# Substitutions in a minibinder designed against RsfS

The target was the bacterial ribosomal silencing factor RsfS.

Target sequence: MSKADLLKAATSLKDLIVTTLDDNKAENIEVLDLKENDYIADFMVIASGRSSRQVVALADKLIEKINQEGIKSVRKEGFQTGDWVVLDAGDVIVHIFKPEVREFYNIEKMWGDFAQMSASSQQTVTP

Starting binder sequence: MKDKELQKKFEKNLKKLEKKYEDSIKILEELADDDDDDYYYSLKSRLDPMKYIIKIAKKVLNKLKNQ

Predicted structure:
């Protein structure tokens, strides 16, 4: 399998995840492109559900779709209450939050700086 | 991108998340055995996602420092 094929597979998985979230009424879907570093997933997807029940339902639907693509080893955290669910499908890491929990932890700032420096900074002096 | 500036910002944000984890542990210790409310279980349930993301972020930070 070529590197181009591997990247195409990661992009297809990311697109499947985003489409699934959108079809199931997830809110404020954000995609972070992390491909410039080889240390973690190629993409991070962050979205909100309006309630703990919707957060879990979104996560369950995602696992179903990811499994249908042949990816059976998905790391899962946070399913019991649905405040914050993490799914790690290897090429893509997904976060689904209740909105207030999302704002409190603000993990997209940490990872967003990693992916998209220009969005956060007009105060930085460039050498 | 500027790797040193990225490293500094990433480390700052990771430390903020680590502090939230430690504060959550302290709050849960204060509430244990005294309260059976939804806040306790809500906060406790966030520990595992938080711990996992901190673990991943530390791996990334270590690799950035070793470049």
């Amino acid at each position: 399998m070529s590197k181009a094929d591997l990247l195409k597979a990661a992009t297809s998985l990311k697109d499947l995840i985003v489409t699934t979230l959108d079809d199931n009424k997830a809110e404020n879907i954000e995609v972070l492109d992390l491909k410039e570093n080889d240390y973690i997933a190629d993409f991070m997807v962050i979205a909100s559900g309006r309630s703990s029940r919707q957060v879990v339902a979104l996560a369950d639907k995602l696992i179903e779709k990811i499994n249908q693509e042949g990816i059976k080893s998905v790391r899962k955290e946070g399913f019991q209450t649905g405040d914050w669910v993490v799914l790690d499908a290897g090429d893509v890491i997904v976060h689904i939050f209740k909105p207030e929990v999302r704002e409190f932890y603000n993990i997209e700032k940490m990872w967003g700086d990693f992916a998209q420096m220009s969005a956060s900074s007009q105060q930085t002096v460039t050498p | 991108m500027k790797d040193k500036e990225l490293q500094k910002k990433f480390e700052k944000n990771l430390k903020k998340l680590e502090k939230k984890y430690e504060d959550s542990i302290k709050i849960l210790e204060e509430l244990a055995d005294d309260d059976d409310d939804d806040y306790y279980y809500s906060l406790k349930s966030r520990l595992d996602p938080m711990k996992y993301i901190i673990k991943i972020a530390k791996k990334v930070l270590n690799k950035l420092k070793n470049q």

All structures and outcomes were computed, and none was confirmed by experiment.

## Binder helix 2, the target's sheet and their surroundings

When the binder carried K20F+S45K, its predicted affinity fell sharply below that of the starting design, which remained the template (the best design so far). Binder F20 still lay against target F104 and Y105 but lacked the lysine's hydrogen bond to the F104 backbone. Binder K45 met target Q80 instead of bonding to T81, and binder S42 lost its bond to target D83. These lost polar links probably contributed.

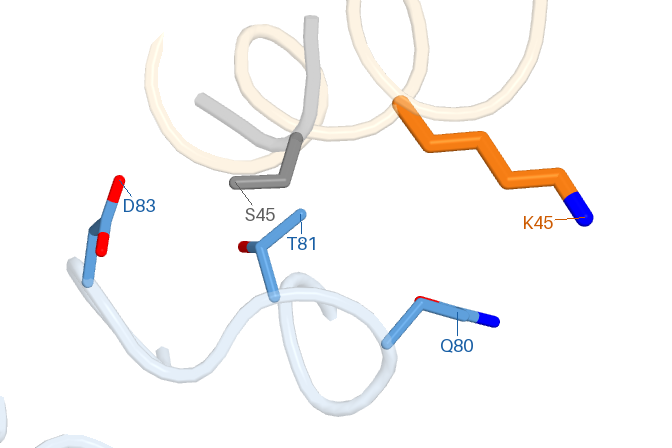
Binder S45K with target Q80, T81 and D83, showing the old side chain in gray, the new in orange and the target's residues in blue. In every panel, a dashed line is a polar contact in that particular model; some don't hold up in repeat predictions, and the text doesn't count them.

With E5D+K9V+Y52I, the binder was predicted to bind less readily. Binder I52 kept the tyrosine's contacts with target R75, E77 and V86 but could not hydrogen-bond to D88. In helix 1, V9 gained contact with target D113 and M117, while D5 largely withdrew from M117.

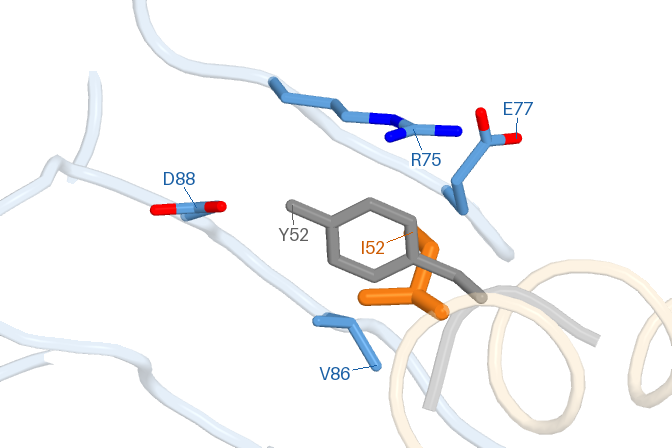
Binder Y52I with target R75, E77, V86 and D88.

For E5R+S45N+Y52F+K63R, computed binding was lower. Binder F52 retained a ring against target R75, V86 and D88 but lacked the hydroxyl that had bonded to D88. Binder N45 lost the hydrogen bond to target T81, R5 left target M117, and R63 stayed on target Y39. Both missing bonds were plausible costs.

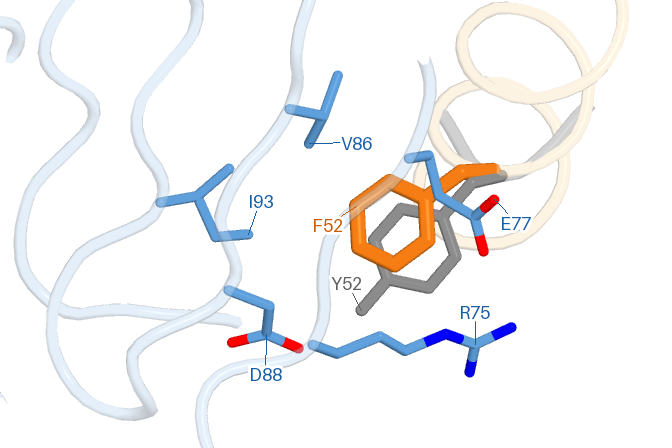
Binder Y52F with target R75, E77, V86, D88 and I93.

Set against the template, I53R+I56W+L64I was far inferior in predicted binding. The variant could not be placed reliably on the target. In the template, I53 had touched target V86 and H95, I56 target W111, and L64 target Y39 and F114. Added charge and bulk may have fitted this largely nonpolar surface poorly.

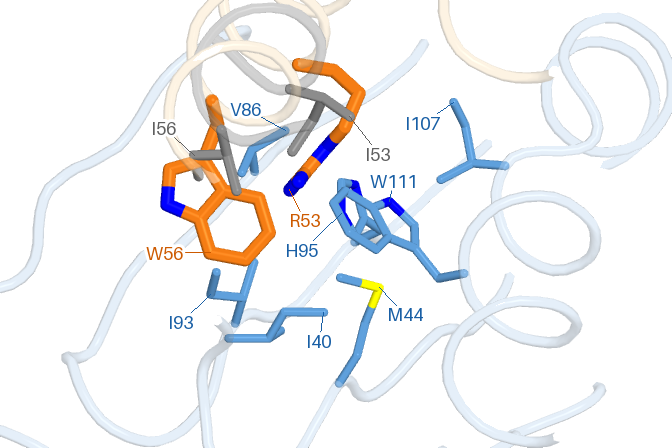
Binder I53R+I56W with target I40, V86, I93, H95 and W111.

The S42T+M50I+Y52M variant was predicted to be strongly destabilizing for binding. Binder T42 and M52 lacked their predecessors' hydrogen bonds to target D83 and D88, respectively, while I50 still met target W84 and Y105. Nonpolar contact apparently did not compensate for losing bonds to both aspartates.

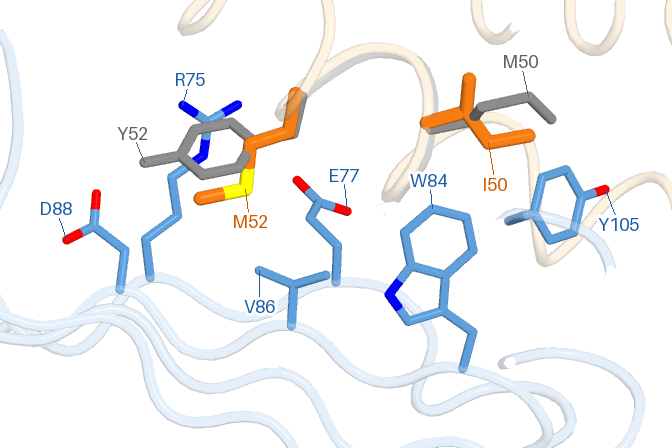
Binder M50I+Y52M with target R75, W84, V86, D88 and Y105.

When the binder carried K2L+S45K+I56T, its expected affinity dropped steeply. No dependable arrangement of the complex emerged. Binder K2 had made no lasting contact, so likelier causes were removal of the S45 hydroxyl that bonded to target T81 and a smaller, more polar residue facing target W111.

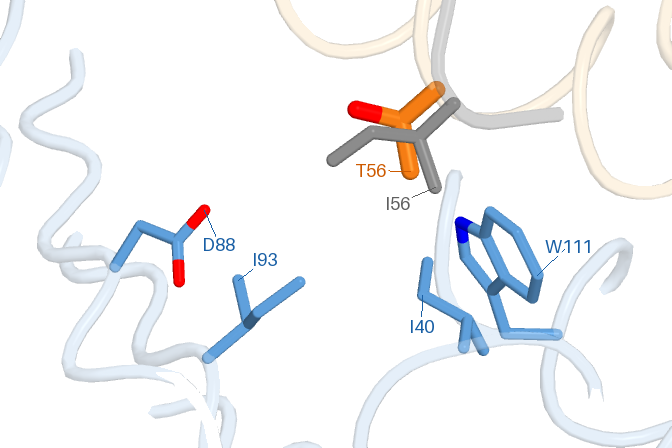
Binder I56T with target I40, D88, I93 and W111.

With R46I+Y52R+I53K, the binder was predicted to bind much less readily. Its position on the target was uncertain. The substitutions removed the arginine that paired with target D83 and put two positive charges where binder Y52 and I53 had covered target V86. Either change could have been costly.

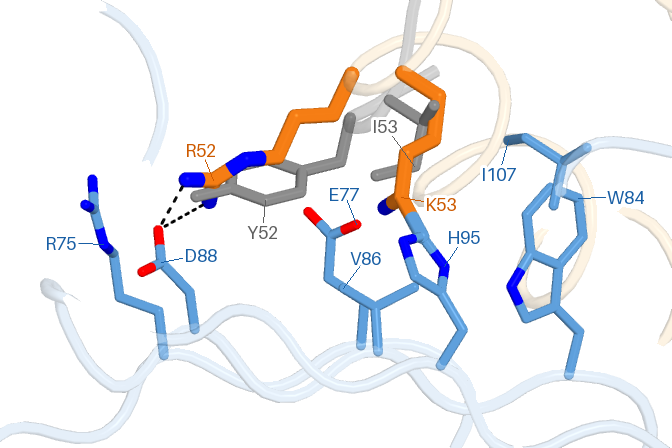
Binder Y52R+I53K with target R75, E77, V86, D88 and H95.

For N13S+P49K, modelled binding was much lower. The complex was too uncertain for contacts to be assigned. Binder N13 had touched target M110, and P49 had nestled against target E77, G78 and W84, where a long, charged lysine may have lacked room.

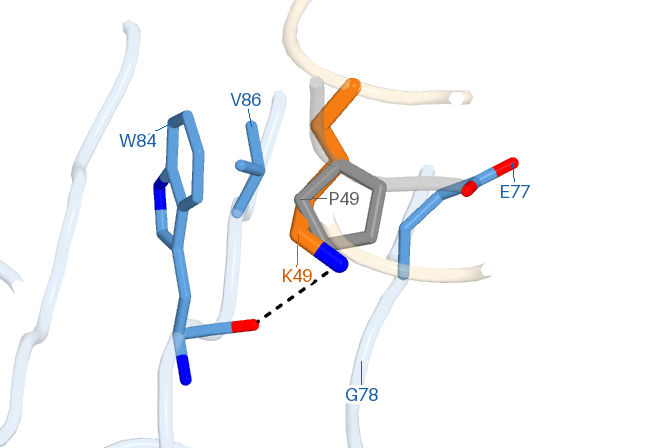
Binder P49K with target E77, G78, W84 and V86.

Compared with the template, R46Q+D48E+I53T was superior in predicted binding and became the new template. Binder Q46 exchanged a salt bridge with target D83 for a hydrogen bond to Y105. The smaller T53 met target W84 instead of V86 and H95, while E48 remained near the like-charged target E77. Binder L17, P49 and Y52 gained contacts with target Y105, V86 and I93, respectively, suggesting a better overall fit that could not be credited to any one substitution.

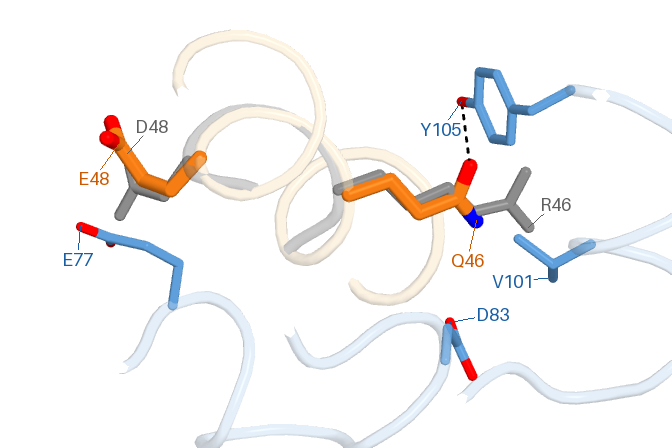
Binder R46Q+D48E with target E77, D83, V101 and Y105.

## The target's helical face and the adjoining sheet

The N13S+S24A variant was predicted to be stabilizing for binding, and both substitutions were carried forward. Binder S13 stayed against target M110 but lacked the hydrogen bond to D113 that N13 had made in the latest template. Position 24 had no persistent target contact before or after. The contacts did not explain the gain, although alanine may have favored the binder's helix.

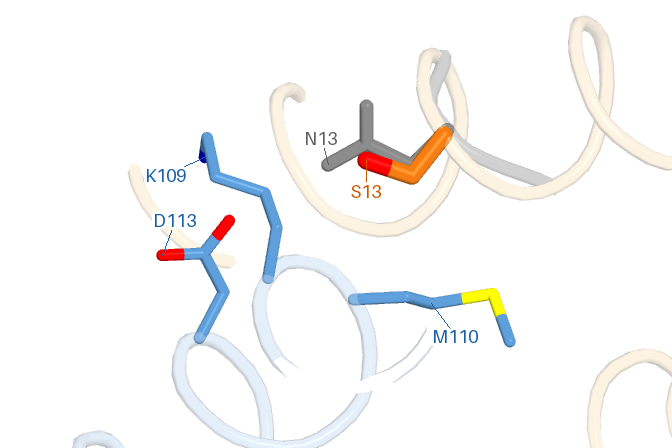
Binder N13S with target K109, M110 and D113.

When the binder carried Q7R+Q46F+P49L+Y52F, its predicted affinity fell far below that of the updated template. No trustworthy binding geometry was obtained. Binder Q7 had only grazed target M117, whereas the phenylalanines removed groups that had hydrogen-bonded to target Y105 and D88, a more plausible cost. Binder L49 also added bulk at a site facing target W84.

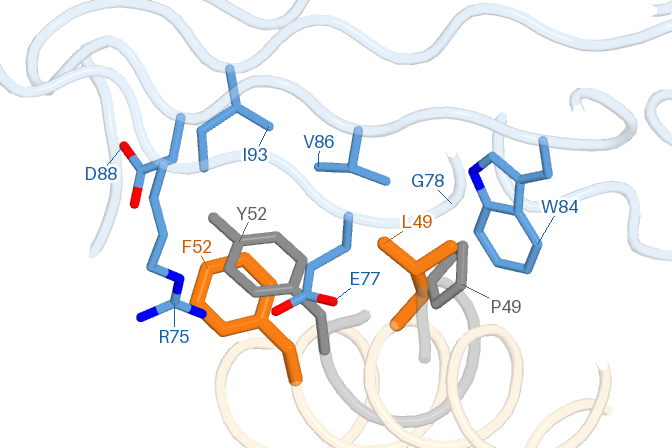
Binder P49L+Y52F with target R75, E77, G78, W84, V86 and D88.

With D3R+E48D+P49L+T53E, the binder was expected to bind far less readily. Binder E53 hydrogen-bonded to target W111 but brought a carboxylate against W84 and H95, where shedding its water may have cost more than the bond returned. Binder L49 touched target V86 instead of G78, D48 lost target E77, and R3 scarcely reached target M117.

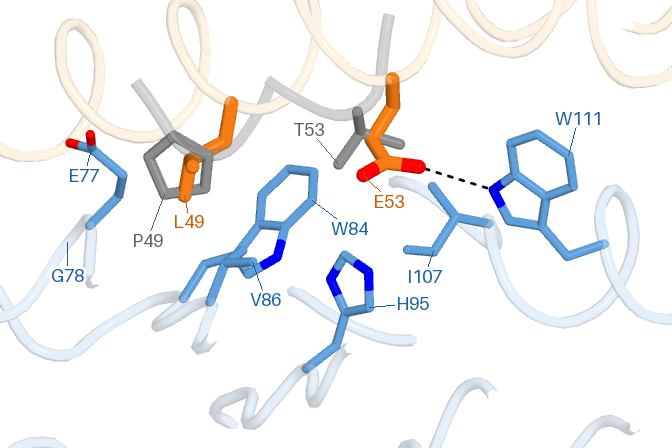
Binder P49L+T53E with target E77, G78, W84, V86, H95 and W111.

For F10S+L14F+Q67R, predicted binding was roughly steady, and the template was kept. Binder S10 gave up the ring's contacts with target M110 and W111, but retained F114 and bonded to the D113 backbone. Binder F14 now covered target M110, perhaps compensating, while R67 lost the hydrogen bond to target Y39.

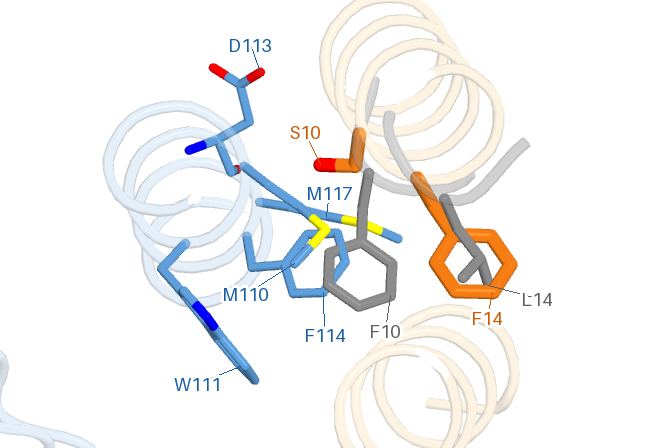
Binder F10S+L14F with target M110, W111, D113 and F114.

## Around target W84, the G78–D83 loop and K109

Set against the template, K9E+P49L+T53A+I56K was about equal in computed binding and was not adopted. Binder E9 formed a salt bridge with target K109, though close to the acidic D113. Binder K56 paired with target D88 and still lay against W111, presumably through its aliphatic stem. These gains may have offset the contacts that A53 lost with target W84 and L49 with target G78.

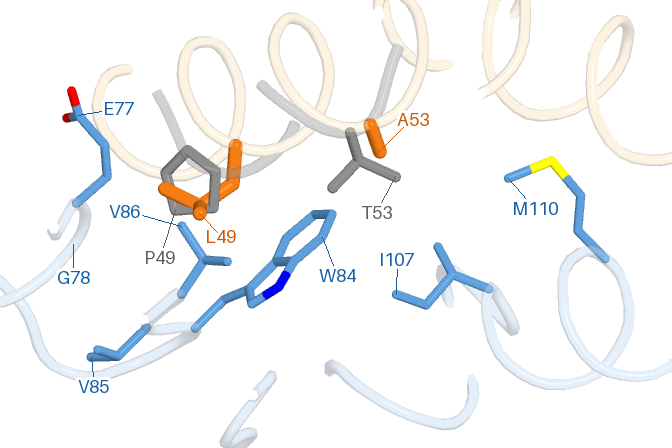
Binder P49L+T53A with target E77, G78, W84 and V86.

The K2S+K9E+E30I+P49S variant was predicted to stabilize binding and became the template. Binder S49 stayed against target W84 and hydrogen-bonded to its backbone, which proline could not do. Nearby, binder S45 gained bonds to the backbone of target G78 and T81. Binder E9 again paired with target K109, while S2 and I30 made no sustained target contact. The added hydrogen bonds offered a plausible explanation, although P49S was never tested alone.

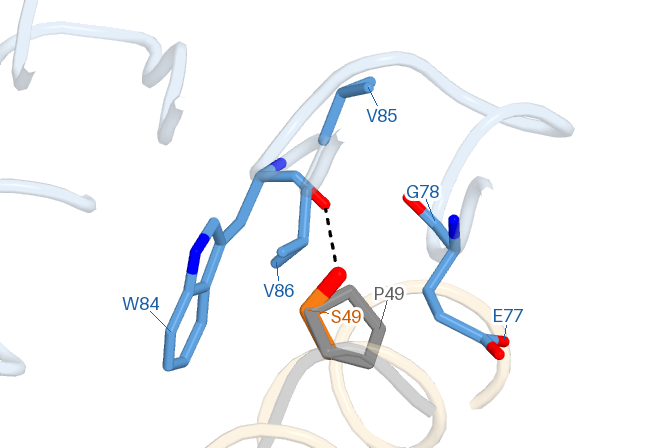
Binder P49S with target E77, G78, W84, V85 and V86.

When the binder carried S13D+S45G, its predicted affinity fell. Binder G45 lost the serine's hydrogen bonds to target G78 and T81, and glycine may also have loosened the helix. Binder D13 kept target M110 and gained a salt bridge with K109, but sat near the like charge of D113.

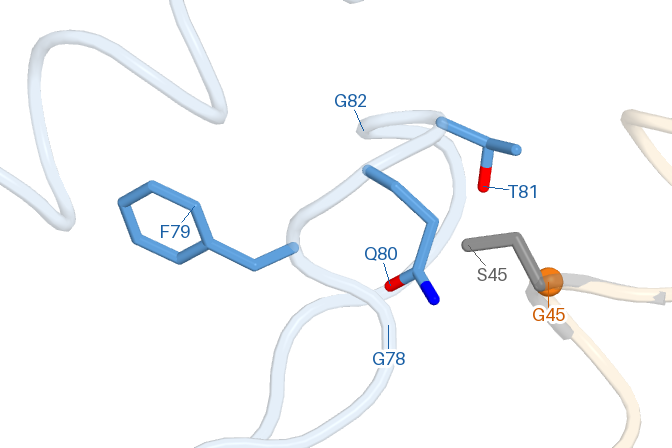
Binder S45G with target G78, F79, Q80, T81 and G82.

## The interface as a whole

The best design carried K2S+K9E+N13S+S24A+E30I+R46Q+D48E+P49S+I53T. It was predicted to bind far better than the starting design, and its interface was modelled with confidence.

Final binder sequence: MSDKELQKEFEKSLKKLEKKYEDAIKILEILADDDDDDYYYSLKSQLESMKYTIKIAKKVLNKLKNQ

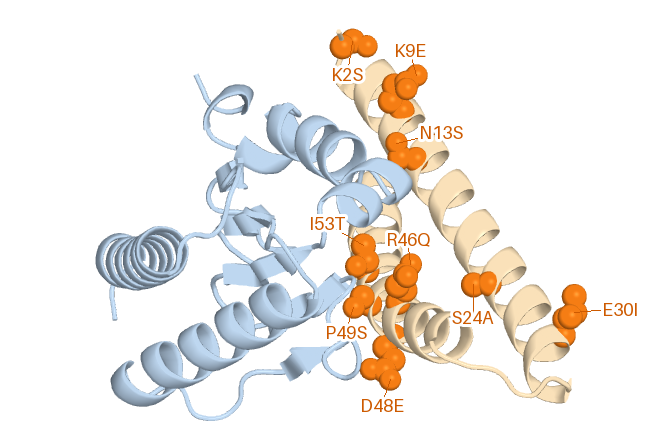
The final complex, with the target in pale blue, the binder in pale orange and side chains that differ from the start as orange spheres.

The predictions favored small hydrogen-bonding side chains on binder helix 2: S42 facing target D83, S45 facing target G78 and T81, and S49 facing the backbone of target W84. Binder Q46 bonded to target Y105, and Y52 spanned the target's sheet with its hydroxyl on D88. Every variant that replaced binder S45 or Y52 fared worse, though each also carried other substitutions.

Binder F10, M50, I56, A57, V60 and L64 supplied nonpolar contact across target Y39, I40, W84, Y105, M110, W111 and F114. There was some latitude, since loss of binder F10 was tolerated alongside L14F, as was a lysine at 56 that reached target D88. Binder E9 added a salt bridge to target K109, of uncertain value on its own.

Because all substitutions came in groups, individual preferences remained inferences. Within that limit, the predictions favored a modestly sized, uncharged residue such as threonine at binder position 53. They argued against a charge of either sign there, against lysine at 49, and against giving up the hydroxyl groups at 45 and 52.